The binder, a nanobody, covers a patch of loops, a strand and nearby helices on a glutaredoxin family protein from Cetobacterium. This surface offers hydrophobic side chains, charged groups and exposed backbone.

Target: MKIILFTLPTCKYCIPAKELLNDRKDIKIINLESHEELAIKYGIRSVPTLIEERCNEFKSYVGLDQIQEFIKKNTYSKPCCKDN

Starting binder: DVQLVESGGGLVQPGGSLRLSCAASGDTFDNFTYGWYRQAPGKQRELVATIQSDGTTVYADSVKGRFTISRDNAKNTVYLQMNSLRPEDTAVYYCNAALDLSPSFSIFYWGQGTLVTVSS

Computed backbone of the complex, before any changes:
């Protein structure tokens, strides 16, 4: 499972999103301006967007409110779910 | 939907000046945050400057004191005044608009870019 936060410099909510997740070492932060292919892959039209990807499926958390709901789940990055 | 069209790029000598424009059309709003980004050949796209709806600006260190971002909300247009141009400023310049939706995210839009070449 991968956890990725997508951001843009022109996005004022992206700074608070990074701050909410600052203690999470398992989350990758990707600037979308040079990763248009990932925006297409995950259907990203809004920032900040957090992607939780598990074994070829993904769930999107769009904006601060949904990212806070992700944090309440207390889920961390781990190997693919086919492992016992 | 929103369209962004950049203009004002071209060839200029080192030390020269250019003014870029980005005209926004469609479902436009005064609460956009605008930005200019640039991409030099073989490099990643990088931030140049942003301007928020309240006029707050941020600049990349490499352009501070030389470039000025401004906006005209009546015309739905953002500008980049580029002075003291250097060869390393050569890039495609892209306009970006972010519409802040309450309470927590932005929808973003990109222009198609305008080429700036700084060469003697």
């Amino acid at each position: 499972m991968k956890i990725i936060l997508f951001t843009l410099p022109t996005c004022k909510y992206c700074i608070p999103a990074k701050e909410l997740l600052n203690d999470r070492k398992d989350i990758k932060i990707i600037n979308l301006e040079s990763h248009e292919e990932l925006a297409i892959k995950y259907g990203i039209r809004s920032v900040p967007t957090l992607i939780e990807e598990r074994c070829n499926e993904f769930k999107s958390y769009v904006g601060l409110d949904q990212i806070q709901e992700f944090i309440k789940k207390n889920t961390y990055s781990k190997p693919c779910c086919k492992d016992n | 939907d929103v369209q962004l069209v950049e203009s004002g790029g071209g060839l200029v000598q080192p030390g020269g000046s250019l003014r870029l424009s980005c005209a926004a059309s469609g479902d436009t709003f005064d609460n956009f945050t605008y930005g200019w980004y640039r991409q030099a050949p073989g490099k990643q796209r990088e931030l140049v400057a942003t301007i928020q709806s309240d006029g707050t600006t941020v600049y990349a260190d490499s352009v501070k004191g030389r470039f000025t971002i401004s906006r005209d909300n009546a015309k739905n247009t953002v500008y980049l005044q580029m002075n003291s141009l250097r060869p390393e400023d050569t890039a495609v310049y892209y306009c970006n608009a972010a519409l802040d939706l309450s309470p927590s995210f932005s929808i973003f839009y990109w222009g198609q870019g305008t080429l700036v070449t700084v060469s003697s």

All structures and changes in binding here are computed, not measured. Numbering runs sequentially along each chain, not by an antibody scheme. Each mutant is compared with the template, the best design so far. Substitutions are always in the binder.

## Mutant 1

In G35->L + S102->I, the original CDR1 glycine grazes target T10, and the CDR3 serine grazes target Y13. Due to this pair, the predicted interaction is severely undermined. No reliable binding pose emerges; the added bulk may not fit, but neither substitution can be singled out.

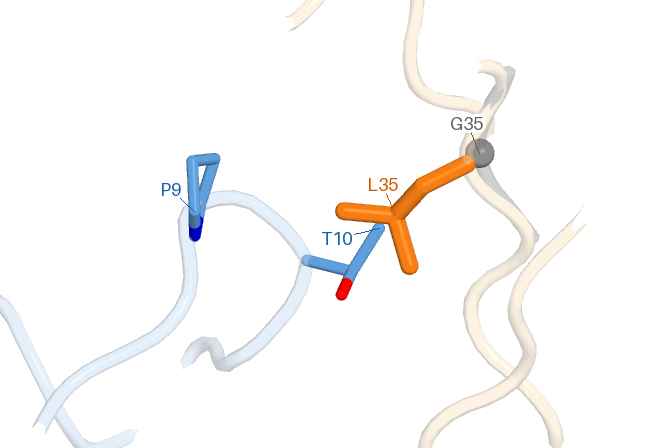
G35->L overlaid on the template's pose near target P9 and T10, with the old side chain gray, the new one orange and target residues blue. The close-ups each come from a single predicted structure, whose polar contacts are dashed; the text follows the consensus of the predictions, so the two can differ.

## Mutant 2

S106->Y replaces a CDR3 serine whose backbone hydrogen-bonds to that of target V47. Predicted binding after this substitution is far weaker. The complex cannot be placed with confidence, perhaps because a ring does not fit where the backbones meet.

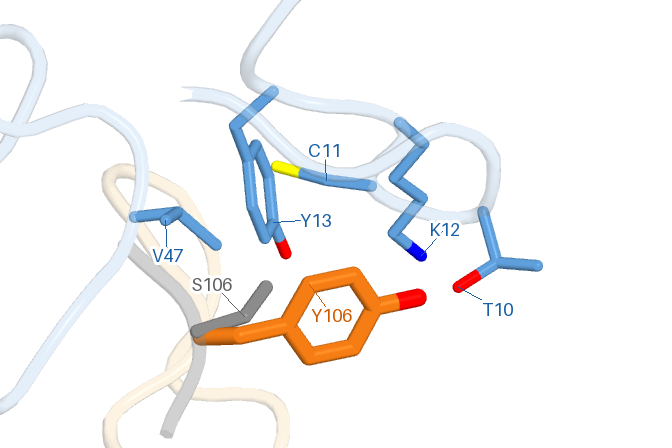
S106->Y with target T10, C11, K12, Y13 and V47.

## Mutant 3

S104->Q changes a CDR3 serine that rests on target G63 and L64, bonding to the L64 backbone through both side chain and backbone. Modelled binding of the target deteriorates. Glutamine keeps the backbone bond and hydrogen-bonds to target D65, which apparently does not make up for serine's lost contacts.

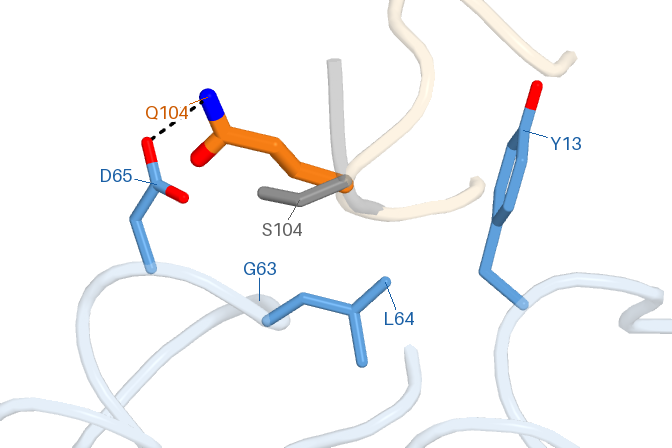
S104->Q with target Y13, G63, L64 and D65.

## Mutant 4

A98->L enlarges a CDR3 residue lying against target T10. In the event of this substitution, affinity is expected to increase, and the mutant becomes the template. Leucine also lies against T10, plausibly filling the space better. The framework contacts shift: binder R45 gains a backbone hydrogen bond to target S34, while binder Y37 loses contacts with T10 and binder L47 leaves target P9.

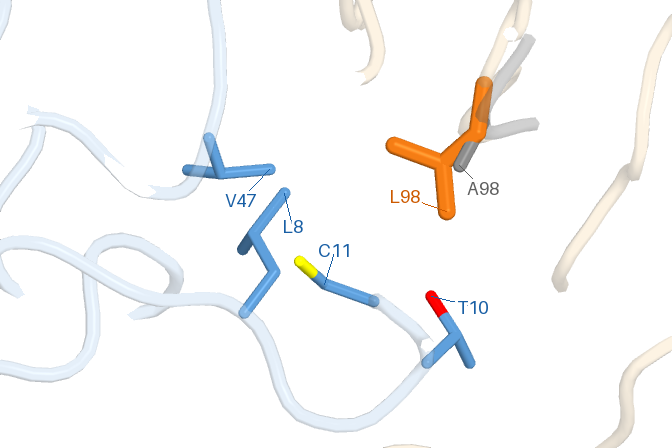
A98->L with target L8, T10, C11 and V47.

## Mutant 5

P103->G + I107->R alters two CDR3 residues that only brush the target, the first at Y13 and the second at R45 and S46. Due to the pair, the computed interaction is reinforced, so both enter the template. The new residues remain just as peripheral, and binder S102 loses a backbone hydrogen bond to Y13. The contacts do not explain the gain, and neither substitution can claim it alone.

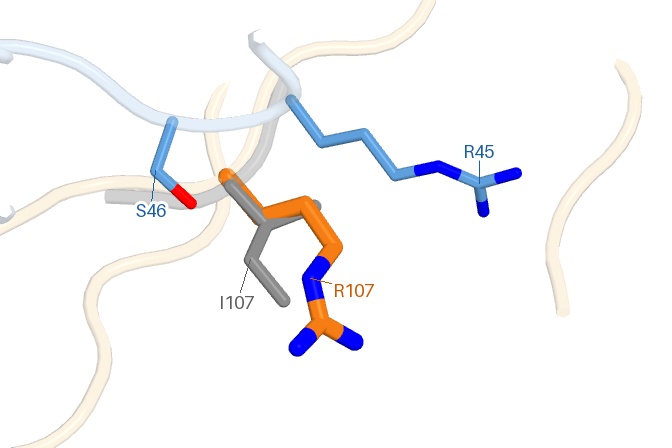
I107->R with target R45 and S46.

## Mutant 6

L98->M + F108->Y changes the leucine on target T10 and a CDR3 phenylalanine nestled among target L8, L32, I44, R45, S46 and V47. Predicted binding afterward is much weaker. Tyrosine keeps those neighbors and adds a hydrogen bond to the I44 backbone. Methionine leaves T10 for target L8 and C11, and binder Y37 and W110 lose packing on target P9 and E33, respectively, suggesting a disturbed fit.

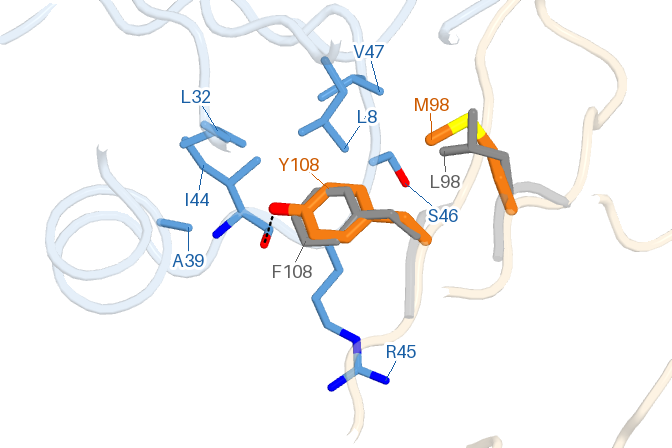
F108->Y + L98->M with target L8, L32, A39, I44, R45, S46 and V47.

## Mutant 7

F108->Y now comes alone, at the same largely hydrophobic pocket. Modelled binding of the target remains comparable, and the template keeps phenylalanine. The hydroxyl again reaches the target I44 backbone, perhaps only repaying the cost of shedding water. This points to methionine, alone or in combination, as the problem in mutant 6.

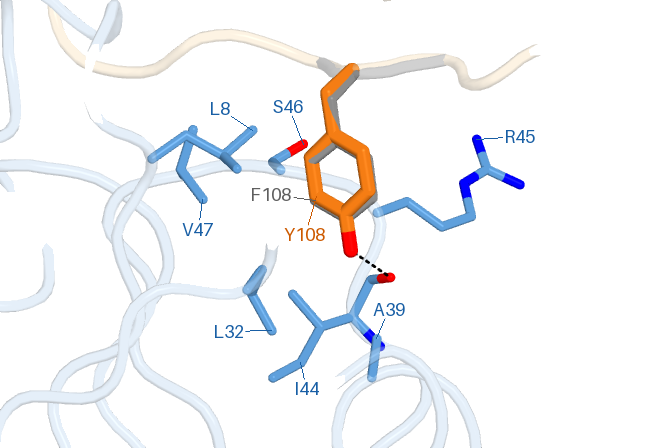
F108->Y with target L8, L32, A39, I44, R45, S46 and V47.

## Mutant 8

L98->F + F108->W puts larger rings in place of the leucine on target T10 and the phenylalanine in the pocket. With both present, predicted affinity falls sharply. No dependable pose is found. Crowding is plausible at either site.

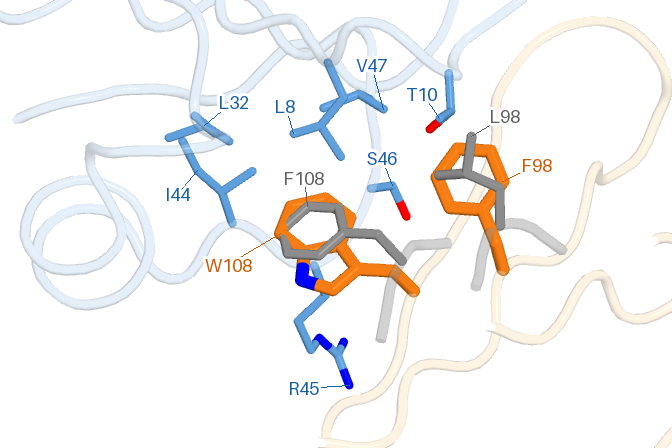
F108->W + L98->F with target L8, T10, L32, I44, R45, S46 and V47.

## Mutant 9

L98->F + S106->D changes the residues that meet target T10 and the target V47 backbone. Due to these substitutions, the modelled interaction is badly undermined. Phenylalanine trades T10 for target L8, and binder T50 also loses T10. Aspartate keeps the backbone bond and touches target Y13. Either poorer packing around T10 or a partly buried charge could be responsible.

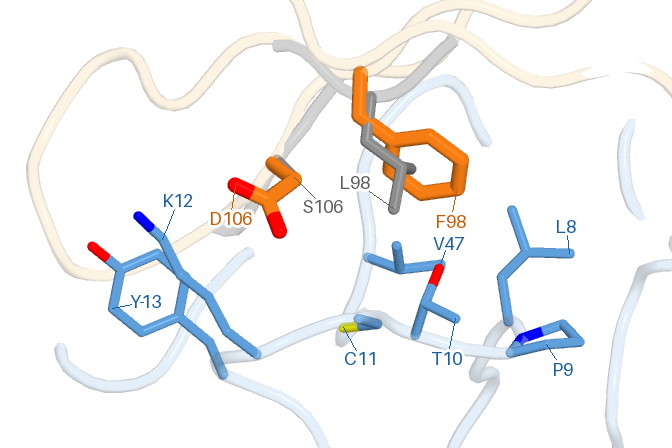
S106->D + L98->F with target L8, P9, T10, C11, K12, Y13 and V47.

## Mutant 10

S104->F replaces a serine that, in this template, touches target L64 and bonds to it backbone to backbone. Predicted binding afterward is about the same, and serine stays. The ring reaches target Y13, L64 and D65 with the bond intact, so more contact need not bring a benefit.

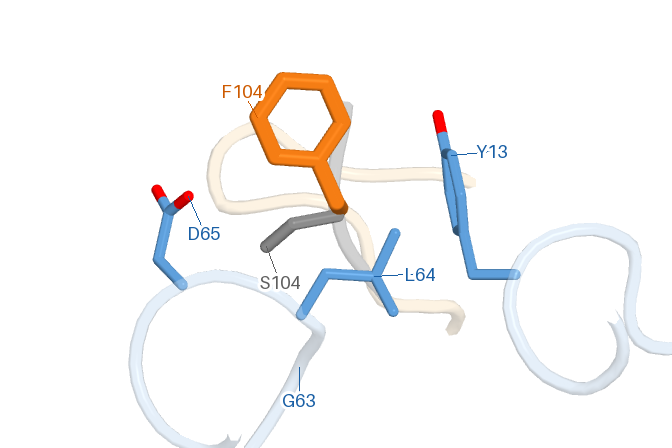
S104->F with target Y13, G63, L64 and D65.

## Mutant 11

F105->G removes a CDR3 ring resting on target S46, V62 and G63. Computed binding of the target remains comparable, and the template is unchanged. Glycine only skims the surface, while binder L98 gains contact with target C11. The ring seems dispensable despite its packing.

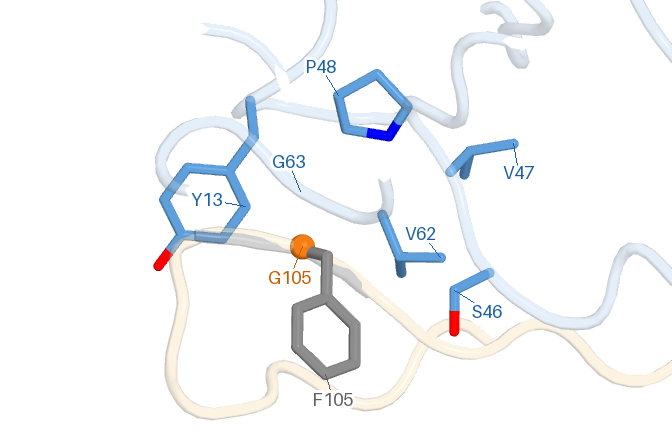
F105->G with target Y13, S46, V47, P48, V62 and G63.

## Mutant 12

N96->F + S104->H changes a CDR3 asparagine that grazes target L8 and the serine on target L64. In the event of both, affinity is expected to drop steeply. Phenylalanine meets target T10, and histidine keeps the L64 backbone bond, touches target Y13 and hydrogen-bonds to target D65. However, binder Y37 loses target P9, and binder R45 loses its bond to the target E33 backbone. Those framework losses may matter, but the blame cannot be divided.

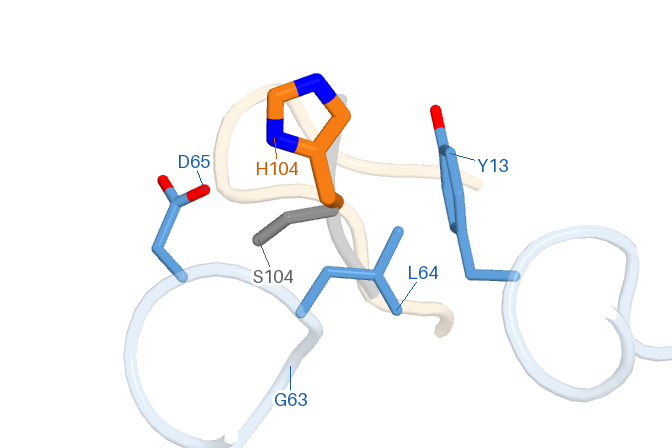
S104->H with target Y13, G63, L64 and D65.

## Mutant 13

F108->L shrinks the residue filling the target's pocket between L8, L32 and the I44 to V47 loop. Due to this substitution, the predicted interaction is greatly undermined. Leucine keeps the backbone bond to target R45 but packs against only L8 and R45. Hydrophobicity alone seems insufficient: the pocket apparently needs the reach of a six-membered ring, which phenylalanine and tyrosine both supply.

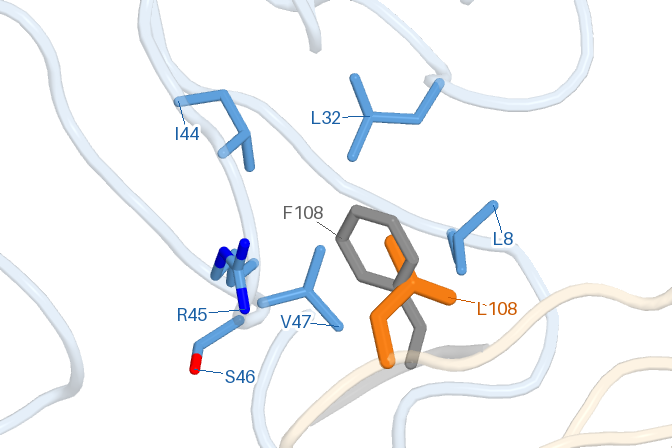
F108->L with target L8, L32, I44, R45, S46 and V47.

## Mutant 14

L98->N + F105->I replaces the leucine on target T10 and the ring on target S46, V62 and G63. Modelled binding afterward is about the same, so neither is adopted. Isoleucine retains V62 and G63. Asparagine and binder Y37 both hydrogen-bond to T10, while binder D100 loses its salt bridge to target K12. Gains and losses may cancel, and T10, with its methyl and hydroxyl, can plausibly accept either a nonpolar or a polar partner.

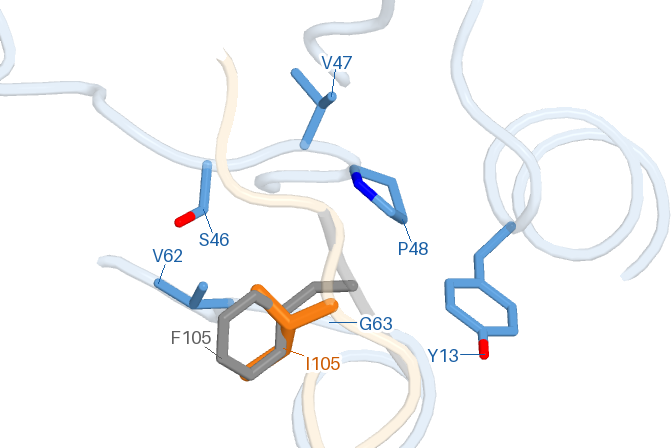
F105->I with target Y13, S46, V47, P48, V62 and G63.

## Mutant 15

S104->I puts a branched side chain in place of the serine on target L64. Predicted binding of the target deteriorates. Isoleucine keeps the backbone bond and packs against L64 and target D65. Size alone cannot explain the loss, since phenylalanine is tolerated; branching next to the backbone may constrain the loop.

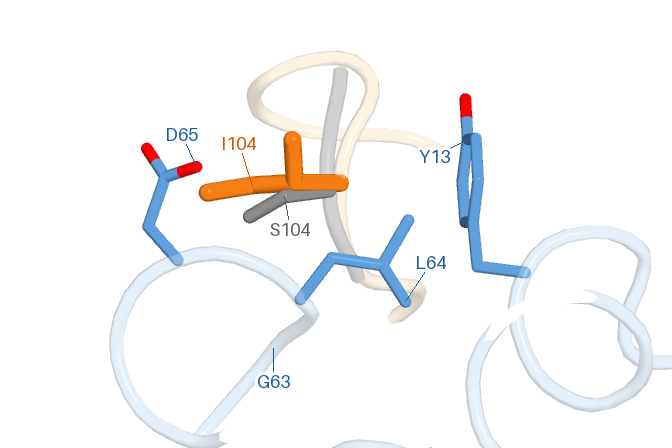
S104->I with target Y13, G63, L64 and D65.

## Mutant 16

S104->G removes the side chain of that same serine on target L64. In the event of this substitution, affinity is predicted to increase, and the mutant becomes the template. Glycine keeps the backbone bond, and binder G103 gains backbone hydrogen bonds to target L64 and D65. Two consecutive glycines probably let the loop settle closer to the target's backbone.

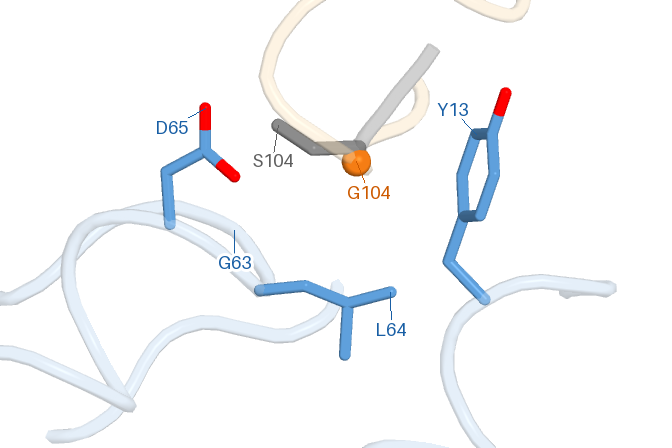
S104->G with target Y13, G63, L64 and D65.

## What the target wants

The best design carries A98->L + P103->G + S104->G + I107->R and is predicted to bind far better than the starting binder.

Final binder: DVQLVESGGGLVQPGGSLRLSCAASGDTFDNFTYGWYRQAPGKQRELVATIQSDGTTVYADSVKGRFTISRDNAKNTVYLQMNSLRPEDTAVYYCNALLDLSGGFSRFYWGQGTLVTVSS

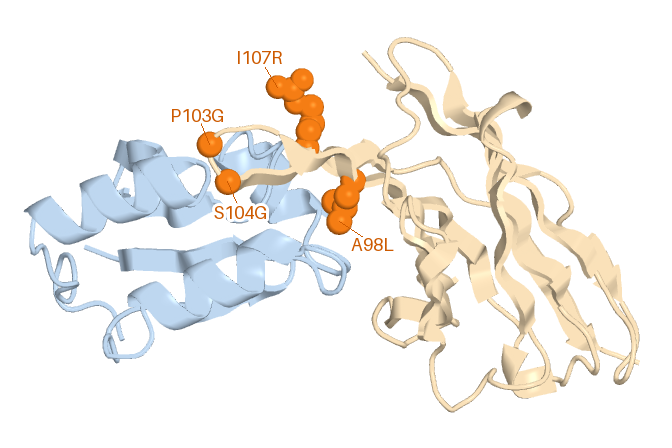
The whole final complex, with the target pale blue, the binder pale orange and side chains that differ from the start as orange spheres.

The predictions favor a CDR3 that pairs with the target's backbone: binder G103 with L64 and D65, G104 with L64, S106 with V47, and F108 with R45. They favor phenylalanine or tyrosine in the pocket at binder position 108, glycine at 104, and leucine at 98 against target T10 and C11, although asparagine is tolerated there alongside F105->I. Position 105 is permissive, and G103 and R107 are supported only as a pair.

Around this core, binder D100 forms a salt bridge with target K12, and binder D1 forms another with target R45. Binder L47 and T50 cover target T10, while binder Y37, Q44, R45 and W110 cover target P9, E33 and S34. None of these positions is tested by substitution.

The predictions argue against leucine at binder position 108, tyrosine at 106, and glutamine or isoleucine at 104. Methionine or phenylalanine at 98 is suspect, as are added bulk at 35, 96 or 102, aspartate at 106, histidine at 104 and tryptophan at 108, though each appears only in a pair. Overall, they favor a filled pocket and close backbone pairing over simply adding side-chain contacts.